# Shaping a minibinder against PilH

The starting design is a 67-residue minibinder that rests two helices and their connecting loop against the bacterial protein PilH. Every structure and binding outcome here is a computational prediction, and none comes from an experiment.

Target sequence: MAIQKILICDDSPTDLANLKNALDGTDCILVTAVNGEEVVQKAKSEKPDVIFLDIVMPGMDGYAACRALRDDPETKSIPVIFVSSKHQKADRVWAQMQGAKDLIAKPFEAKEITDKLSAL

Starting binder: SARERLTERVVVIVQLLAEPRASPFTRRQMRAYYRSLGRRTRRAMKREVRKRLPLSAAEIDRLLNGN

Structure prediction before any mutation:
Amino acid sequence: MAIQKILICDDSPTDLANLKNALDGTDCILVTAVNGEEVVQKAKSEKPDVIFLDIVMPGMDGYAACRALRDDPETKSIPVIFVSSKHQKADRVWAQMQGAKDLIAKPFEAKEITDKLSAL
Amino acid sequence: SARERLTERVVVIVQLLAEPRASPFTRRQMRAYYRSLGRRTRRAMKREVRKRLPLSAAEIDRLLNGN
């Protein structure tokens, strides 16, 4: 599968920059969002090939955003990979129940991000 | 098995409901999953949670019912 557009979502400017840097060598179009409402909106308007999504965000958290993406036929096919400080076994089980493809623990190395892209 | 997966999910839901960091929306969805189970299944799952987590029956009821 050819990945051309990646949507990344994190409310932390530092974590968002880390994701951008990890993806810098991919030649993909990067679209950014800073909250759960925005990632849902941009998934519809931008139609990315994959979404990297933080869990812990104020308001609509990443779990809620993932559930909203899965409930909408326009976005339900877009794979969601969580990138999060919430990465215990319970978090992974609930993430799976919300329809996430995978979960990457923070802090992460760039290779962890690009390996997930290659596995798509 | 289907029963083992269900038990794990309900135990996970109670663990996450006990955490202060889940959003109100997420907490509502966790409770909705539990409420979607039949009455007999909900009782069995509460027993399984009591076996696995250091929580009283009252605490488990409060977490799962939103009280």

The binder's first helix lies along target A90, V93, W94 and M97. Its loop reaches target K86 and D61, and its second helix covers target Y63 and A64 before returning to W94 and M97. Each mutant is made from the best binder so far, the parent, and compared with it. Mutated positions always belong to the binder.

## 1. Positions 23 and 26

Binder S23 and T26 both hydrogen-bond to target D61, and T26 also touches target Y63. Do you think S to T at position 23, with T to S at position 26, pushes predicted affinity up or down?

Down. T23 still hydrogen-bonds to D61, but the backbone bond is lost, as is the bond from position 26. Binder F25 gains contact with target R67, which apparently cannot make up for the thinner network.

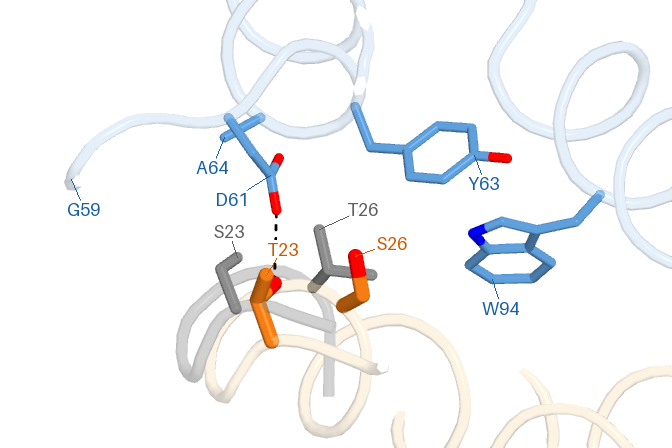
S to T at position 23 and T to S at position 26 near target D61 and Y63, with old side chains gray, new ones orange and target residues blue. These views use one predicted model apiece and draw its polar contacts as dashes; only those that persist from model to model count as bonds in the text.

## 2. Position 13

Binder I13 leans against target W94. How would I to F at position 13 change modelled engagement?

It weakens engagement greatly, and no reliable bound arrangement emerges. A rigid phenyl ring may be too bulky for the space beside the tryptophan.

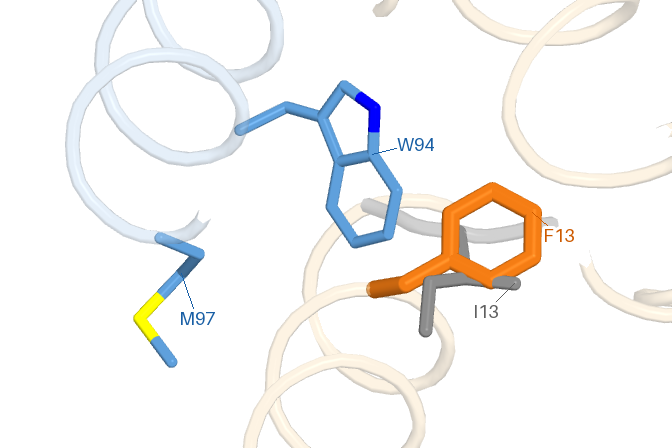
I to F at position 13, beside target W94 and M97.

## 3. Position 8

Binder E8 forms a salt bridge with target K89. Would E to D at position 8 hurt the predicted grip?

Yes, binding is expected to weaken. D8 keeps the charge but makes no lasting contact. Aspartate is shorter than glutamate and less comfortable in a helix, and either could matter.

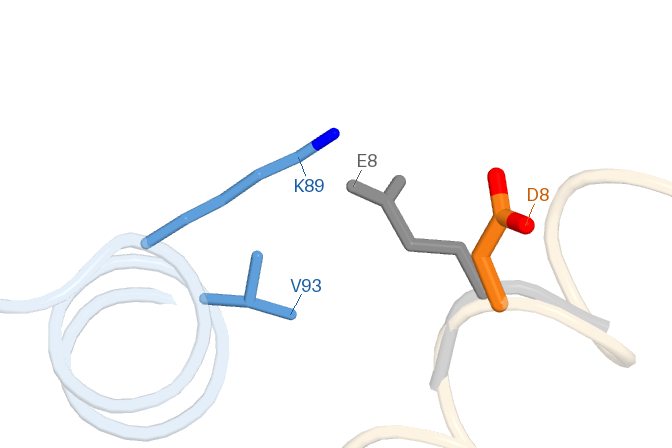
E to D at position 8, near target K89 and V93.

## 4. Positions 16 and 26

Binder L16 sits against target A90 and W94, while T26 meets target D61 and Y63. What is the computed outcome of L to I at position 16 with T to E at position 26?

A large reduction, with the binder's placement uncertain. Glutamate may repel D61, or isoleucine's branch near the backbone may fit poorly. The pair cannot tell us which.

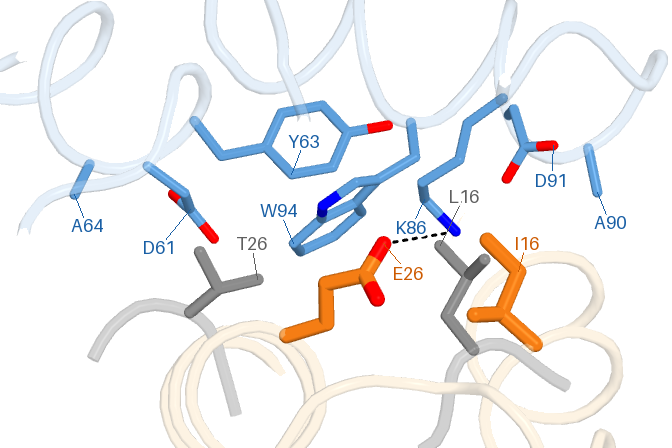
L to I at position 16 and T to E at position 26, among target D61, Y63, A90 and W94.

## 5. Positions 22 and 29

Binder A22 only grazes target D61, and binder Q29 brushes target R67 and W94. Which way would you expect A to L at position 22, with Q to D at position 29, to move predicted affinity?

Up, by a long way, and this mutant becomes the parent. L22 settles against target Y63, and D29 against W94. Leucine probably buries more of the aromatic surface, and aspartate may suit the nearby positive R67, though neither can take sole credit.

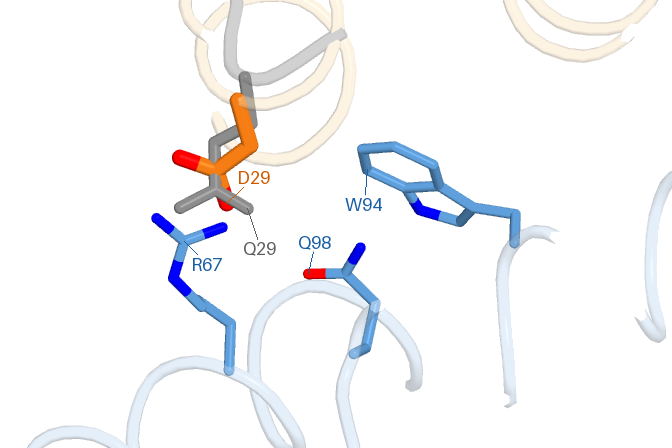
Q to D at position 29, with target R67, W94 and Q98.

## 6. Positions 25, 26 and 29

In the new parent, F25 touches target M60 and A64, T26 meets target D61, Y63 and the A64 backbone, and D29 lies on target W94. How would F to G at position 25, T to R at position 26 and D to F at position 29 change computed engagement?

They weaken it sharply, leaving no dependable structure. Glycine may loosen the helix, and the larger side chains may crowd the interface.

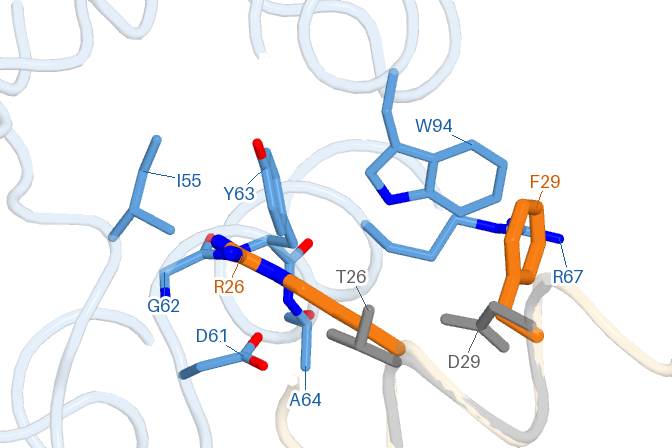
T to R at position 26 and D to F at position 29, laid onto the parent's pose near target D61, Y63, R67 and W94.

## 7. Positions 12, 16 and 30

Binder V12 contacts target A90 and V93, L16 contacts target A90 and W94, and binder M30 also meets W94. Would V to L at position 12, L to M at position 16 and M to L at position 30 hurt the modelled grip?

Yes, badly, and the binder cannot be placed with confidence. All three remain hydrophobic, which suggests that this surface is sensitive to side-chain shape.

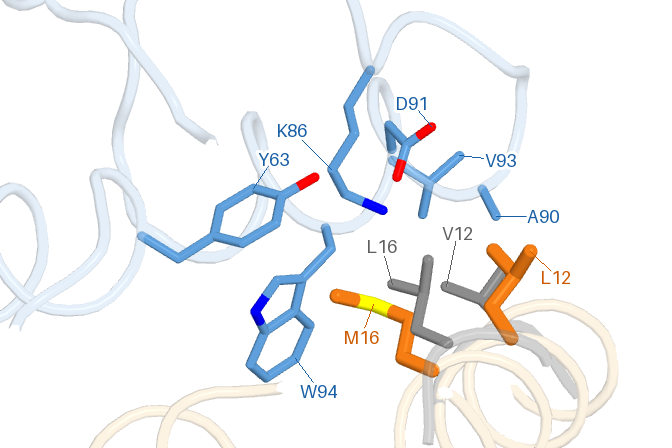
V to L at position 12 and L to M at position 16, against target A90, V93 and W94.

## 8. Positions 8, 15 and 16

Binder E8 pairs with target K89, Q15 skims target A90, and L16 covers target A90 and W94. What outcome is predicted for E to D at position 8, Q to D at position 15 and L to N at position 16?

A steep reduction, with no trustworthy contacts to read. D8 is already unfavorable alone in the starting design, and a polar asparagine on a hydrophobic patch plausibly adds to the cost.

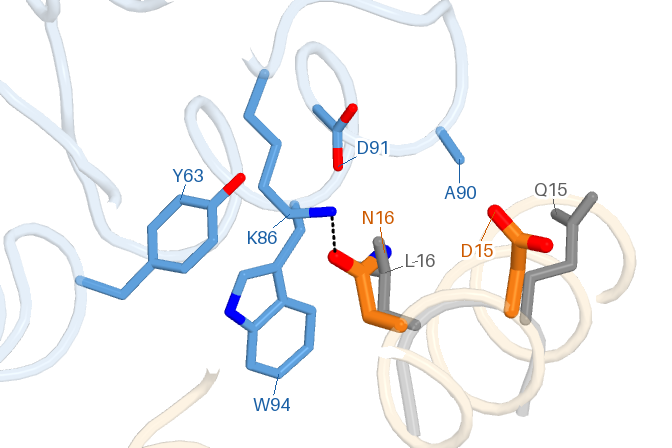
Q to D at position 15 and L to N at position 16, near target A90, D91 and W94.

## 9. Position 33

Binder Y33 rests on target M97. In your view, does Y to M at position 33 send predicted affinity up or down?

Far down. M33 still touches M97, so the contacts alone do not explain the loss. Aromatic rings often pair well with methionine sulfur, and a flexible chain may be a poor substitute.

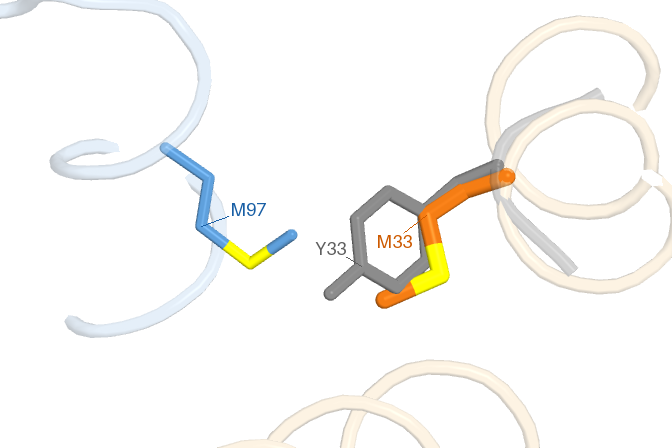
Y to M at position 33, beside target M97.

## 10. Position 16

Return to binder L16, on target A90 and W94. What would L to R at position 16 do to modelled engagement?

It weakens engagement severely, and no convincing complex forms. This time the position is tested alone. The likely trouble is a long, charged side chain where leucine provides compact, nonpolar packing.

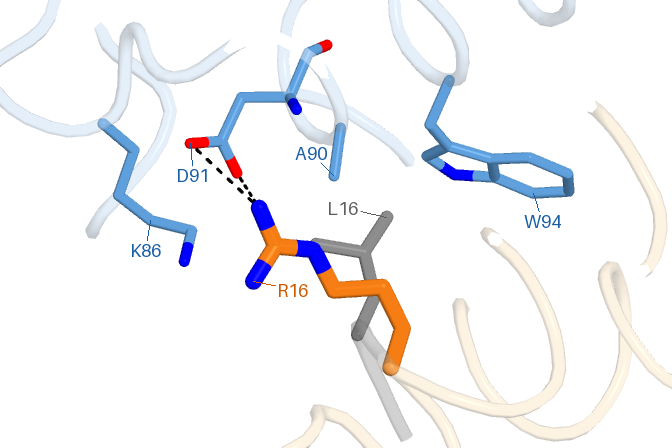
L to R at position 16, among target K86, A90, D91 and W94.

## 11. Positions 16 and 30

Binder L16 and M30 both press on target W94. Would L to I at position 16 with M to F at position 30 loosen the predicted grip?

Yes, greatly, and the binding geometry is unresolved. Both mutations could disturb the fit around W94. Isoleucine again has a companion mutation, so its own share remains unknown.

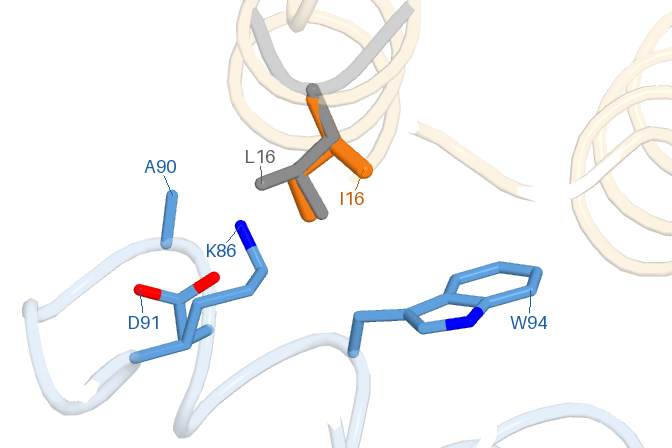
L to I at position 16, laid onto the parent's pose beside target A90 and W94.

## 12. Position 19

Binder E19 makes a salt bridge with target K86 but also lies near the negative target D91. What is the computed result of E to D at position 19?

An improvement, and the mutation is carried forward. D19 keeps the bridge without the close approach to D91. Binder R21 now contacts target V56 and K86, and binder L22 also reaches K86. The shorter acid probably eases repulsion and lets the loop settle.

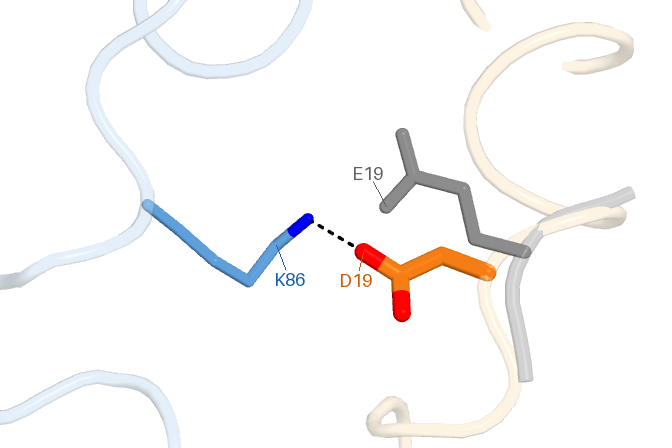
E to D at position 19, with target K86.

## 13. Position 8

This parent retains the bridge from its E8 to target K89. Would you say E to M at position 8 raises or lowers predicted affinity?

Neither, it seems, and the parent stays. M8 only brushes target K89 and V93, so the bridge appears dispensable. Aspartate's earlier penalty may instead reflect length or helix preference, in which methionine resembles glutamate.

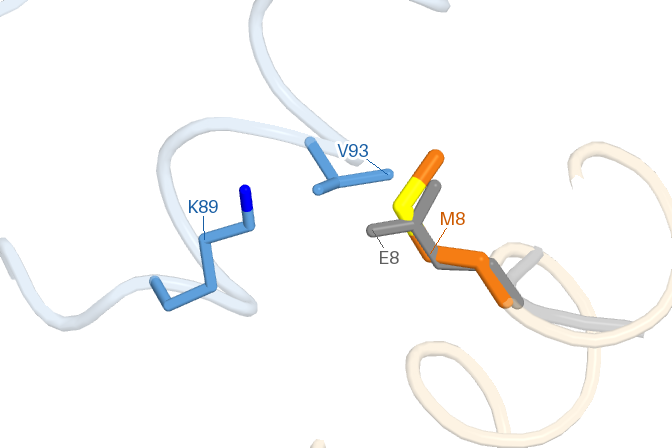
E to M at position 8, near target K89 and V93.

## 14. Position 33

Binder Y33 still lies against target M97. How would Y to W at position 33 alter computed engagement?

It weakens engagement. W33 keeps the M97 contact, leaving no obvious cause. With methionine also falling short, the site may favor a ring of tyrosine's size.

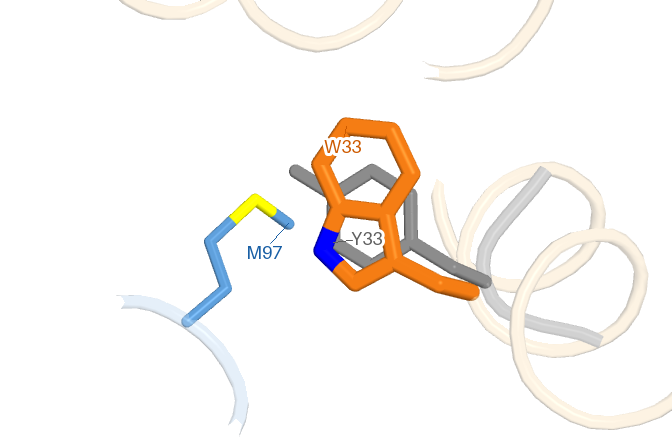
Y to W at position 33, beside target M97.

## 15. Positions 21 and 26

Binder R21 touches target V56 and the like-charged K86, while T26 engages target D61, Y63 and A64. Would R to M at position 21 with T to Y at position 26 harm the modelled grip?

Yes, severely, with no credible placement left. Tyrosine probably cannot reproduce threonine's close hydrogen bonds, although losing the arginine may contribute.

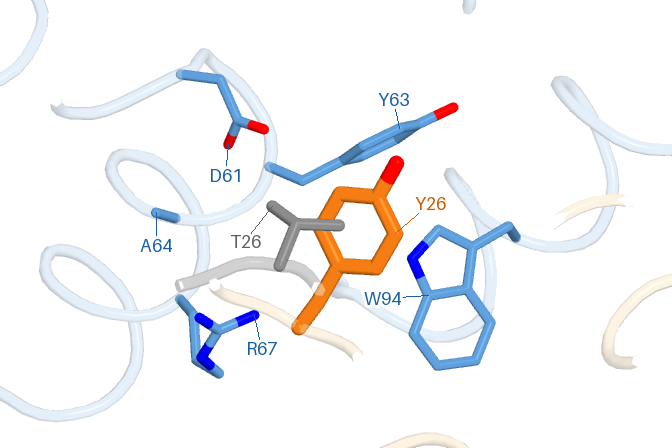
T to Y at position 26, among target D61, Y63, A64 and W94.

## 16. Positions 12 and 30

Binder V12 sits on target A90 and V93, and M30 on target W94. What outcome would you predict for V to D at position 12 with M to W at position 30?

A large reduction in computed binding, and an uncertain complex. Burying an acid against nonpolar residues is likely costly, and the new tryptophan may lack room.

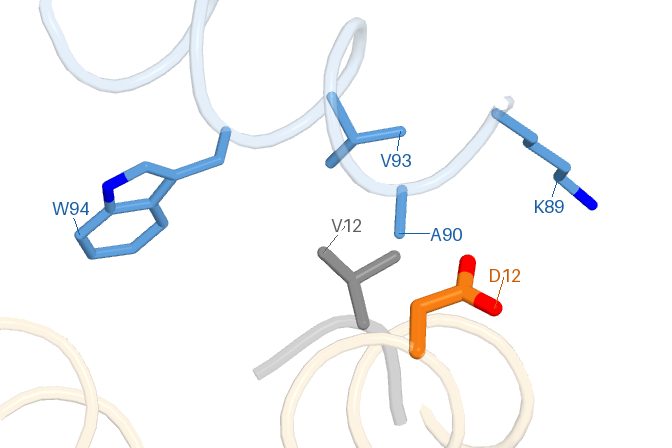
V to D at position 12, near target K89, A90, V93 and W94.

## 17. Positions 12, 25 and 34

Binder V12 meets target A90 and V93, F25 meets target M60 and A64, and binder Y34 has no consistent partner on PilH. Do V to A at position 12, F to D at position 25 and Y to F at position 34 push predicted affinity up or down?

Up, and all three pass into the parent. A12 keeps valine's partners, D25 only grazes A64, and F34 still lacks a steady contact. Binder Q15 now rests on target A90, and binder D29 on target R67. Smaller side chains may let the helices sit closer, but no single mutation is isolated.

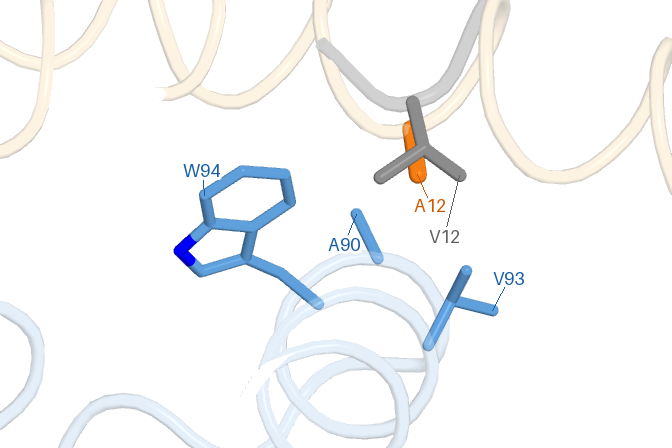
V to A at position 12, against target A90, V93 and W94.

## 18. Positions 21 and 22

Binder R21 contacts target V56 and K86, and binder L22 contacts target Y63 and K86. How would R to Y at position 21 with L to Y at position 22 change modelled engagement?

They weaken it. Y22 keeps Y63 and gains a hydrogen bond to target D91, and binder E8 reaches target V93. However, Y21 retains only K86, which Y22 no longer touches. The lost loop packing may outweigh the gains.

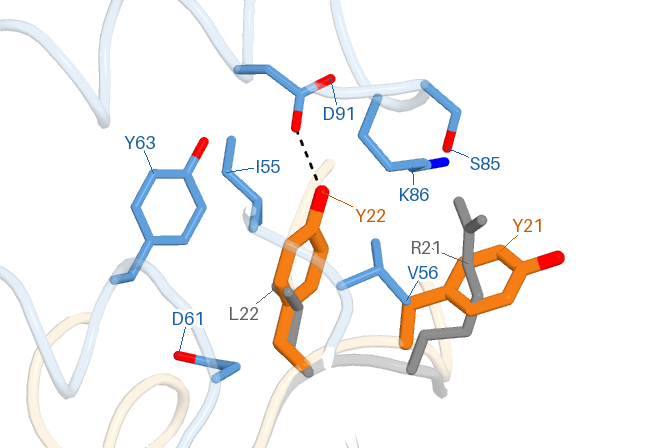
R to Y at position 21 and L to Y at position 22, among target V56, Y63, K86 and D91.

## What PilH asks of a binder

The best design is mutant 17, predicted to bind far better than the start. It carries A12, D19, L22, D25, D29 and F34.

Final binder: SARERLTERVVAIVQLLADPRLSPDTRRDMRAYFRSLGRRTRRAMKREVRKRLPLSAAEIDRLLNGN

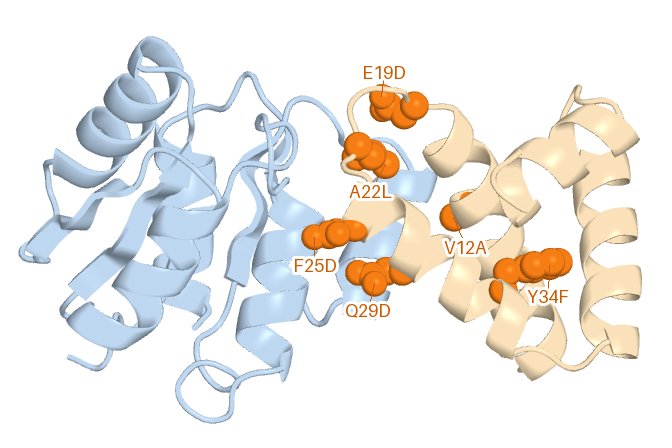
The whole final complex, with the target pale blue, the binder pale orange and side chains that differ from the start as orange spheres.

The predictions favor a closely fitted hydrophobic core, with binder I13, L16 and M30 around target W94, and binder Y33 joining R9 on target M97. A small nonpolar side chain suffices at position 12, while position 8 accepts glutamate or methionine.

Around that core, they favor binder S23 and T26, whose small hydroxyl-bearing side chains suit target D61, and a short acid at position 19 for target K86. Binder R21 lies on target V56 and K86, L22 covers target Y63, and D29 forms a salt bridge with target R67. Of these surrounding positions, only 19 is tested alone.

The predictions argue against phenylalanine at 13, arginine at 16, aspartate at 8, and methionine or tryptophan at 33. Combined mutations also suggest caution with other replacements at 16, 26 and 30, even ones that look conservative.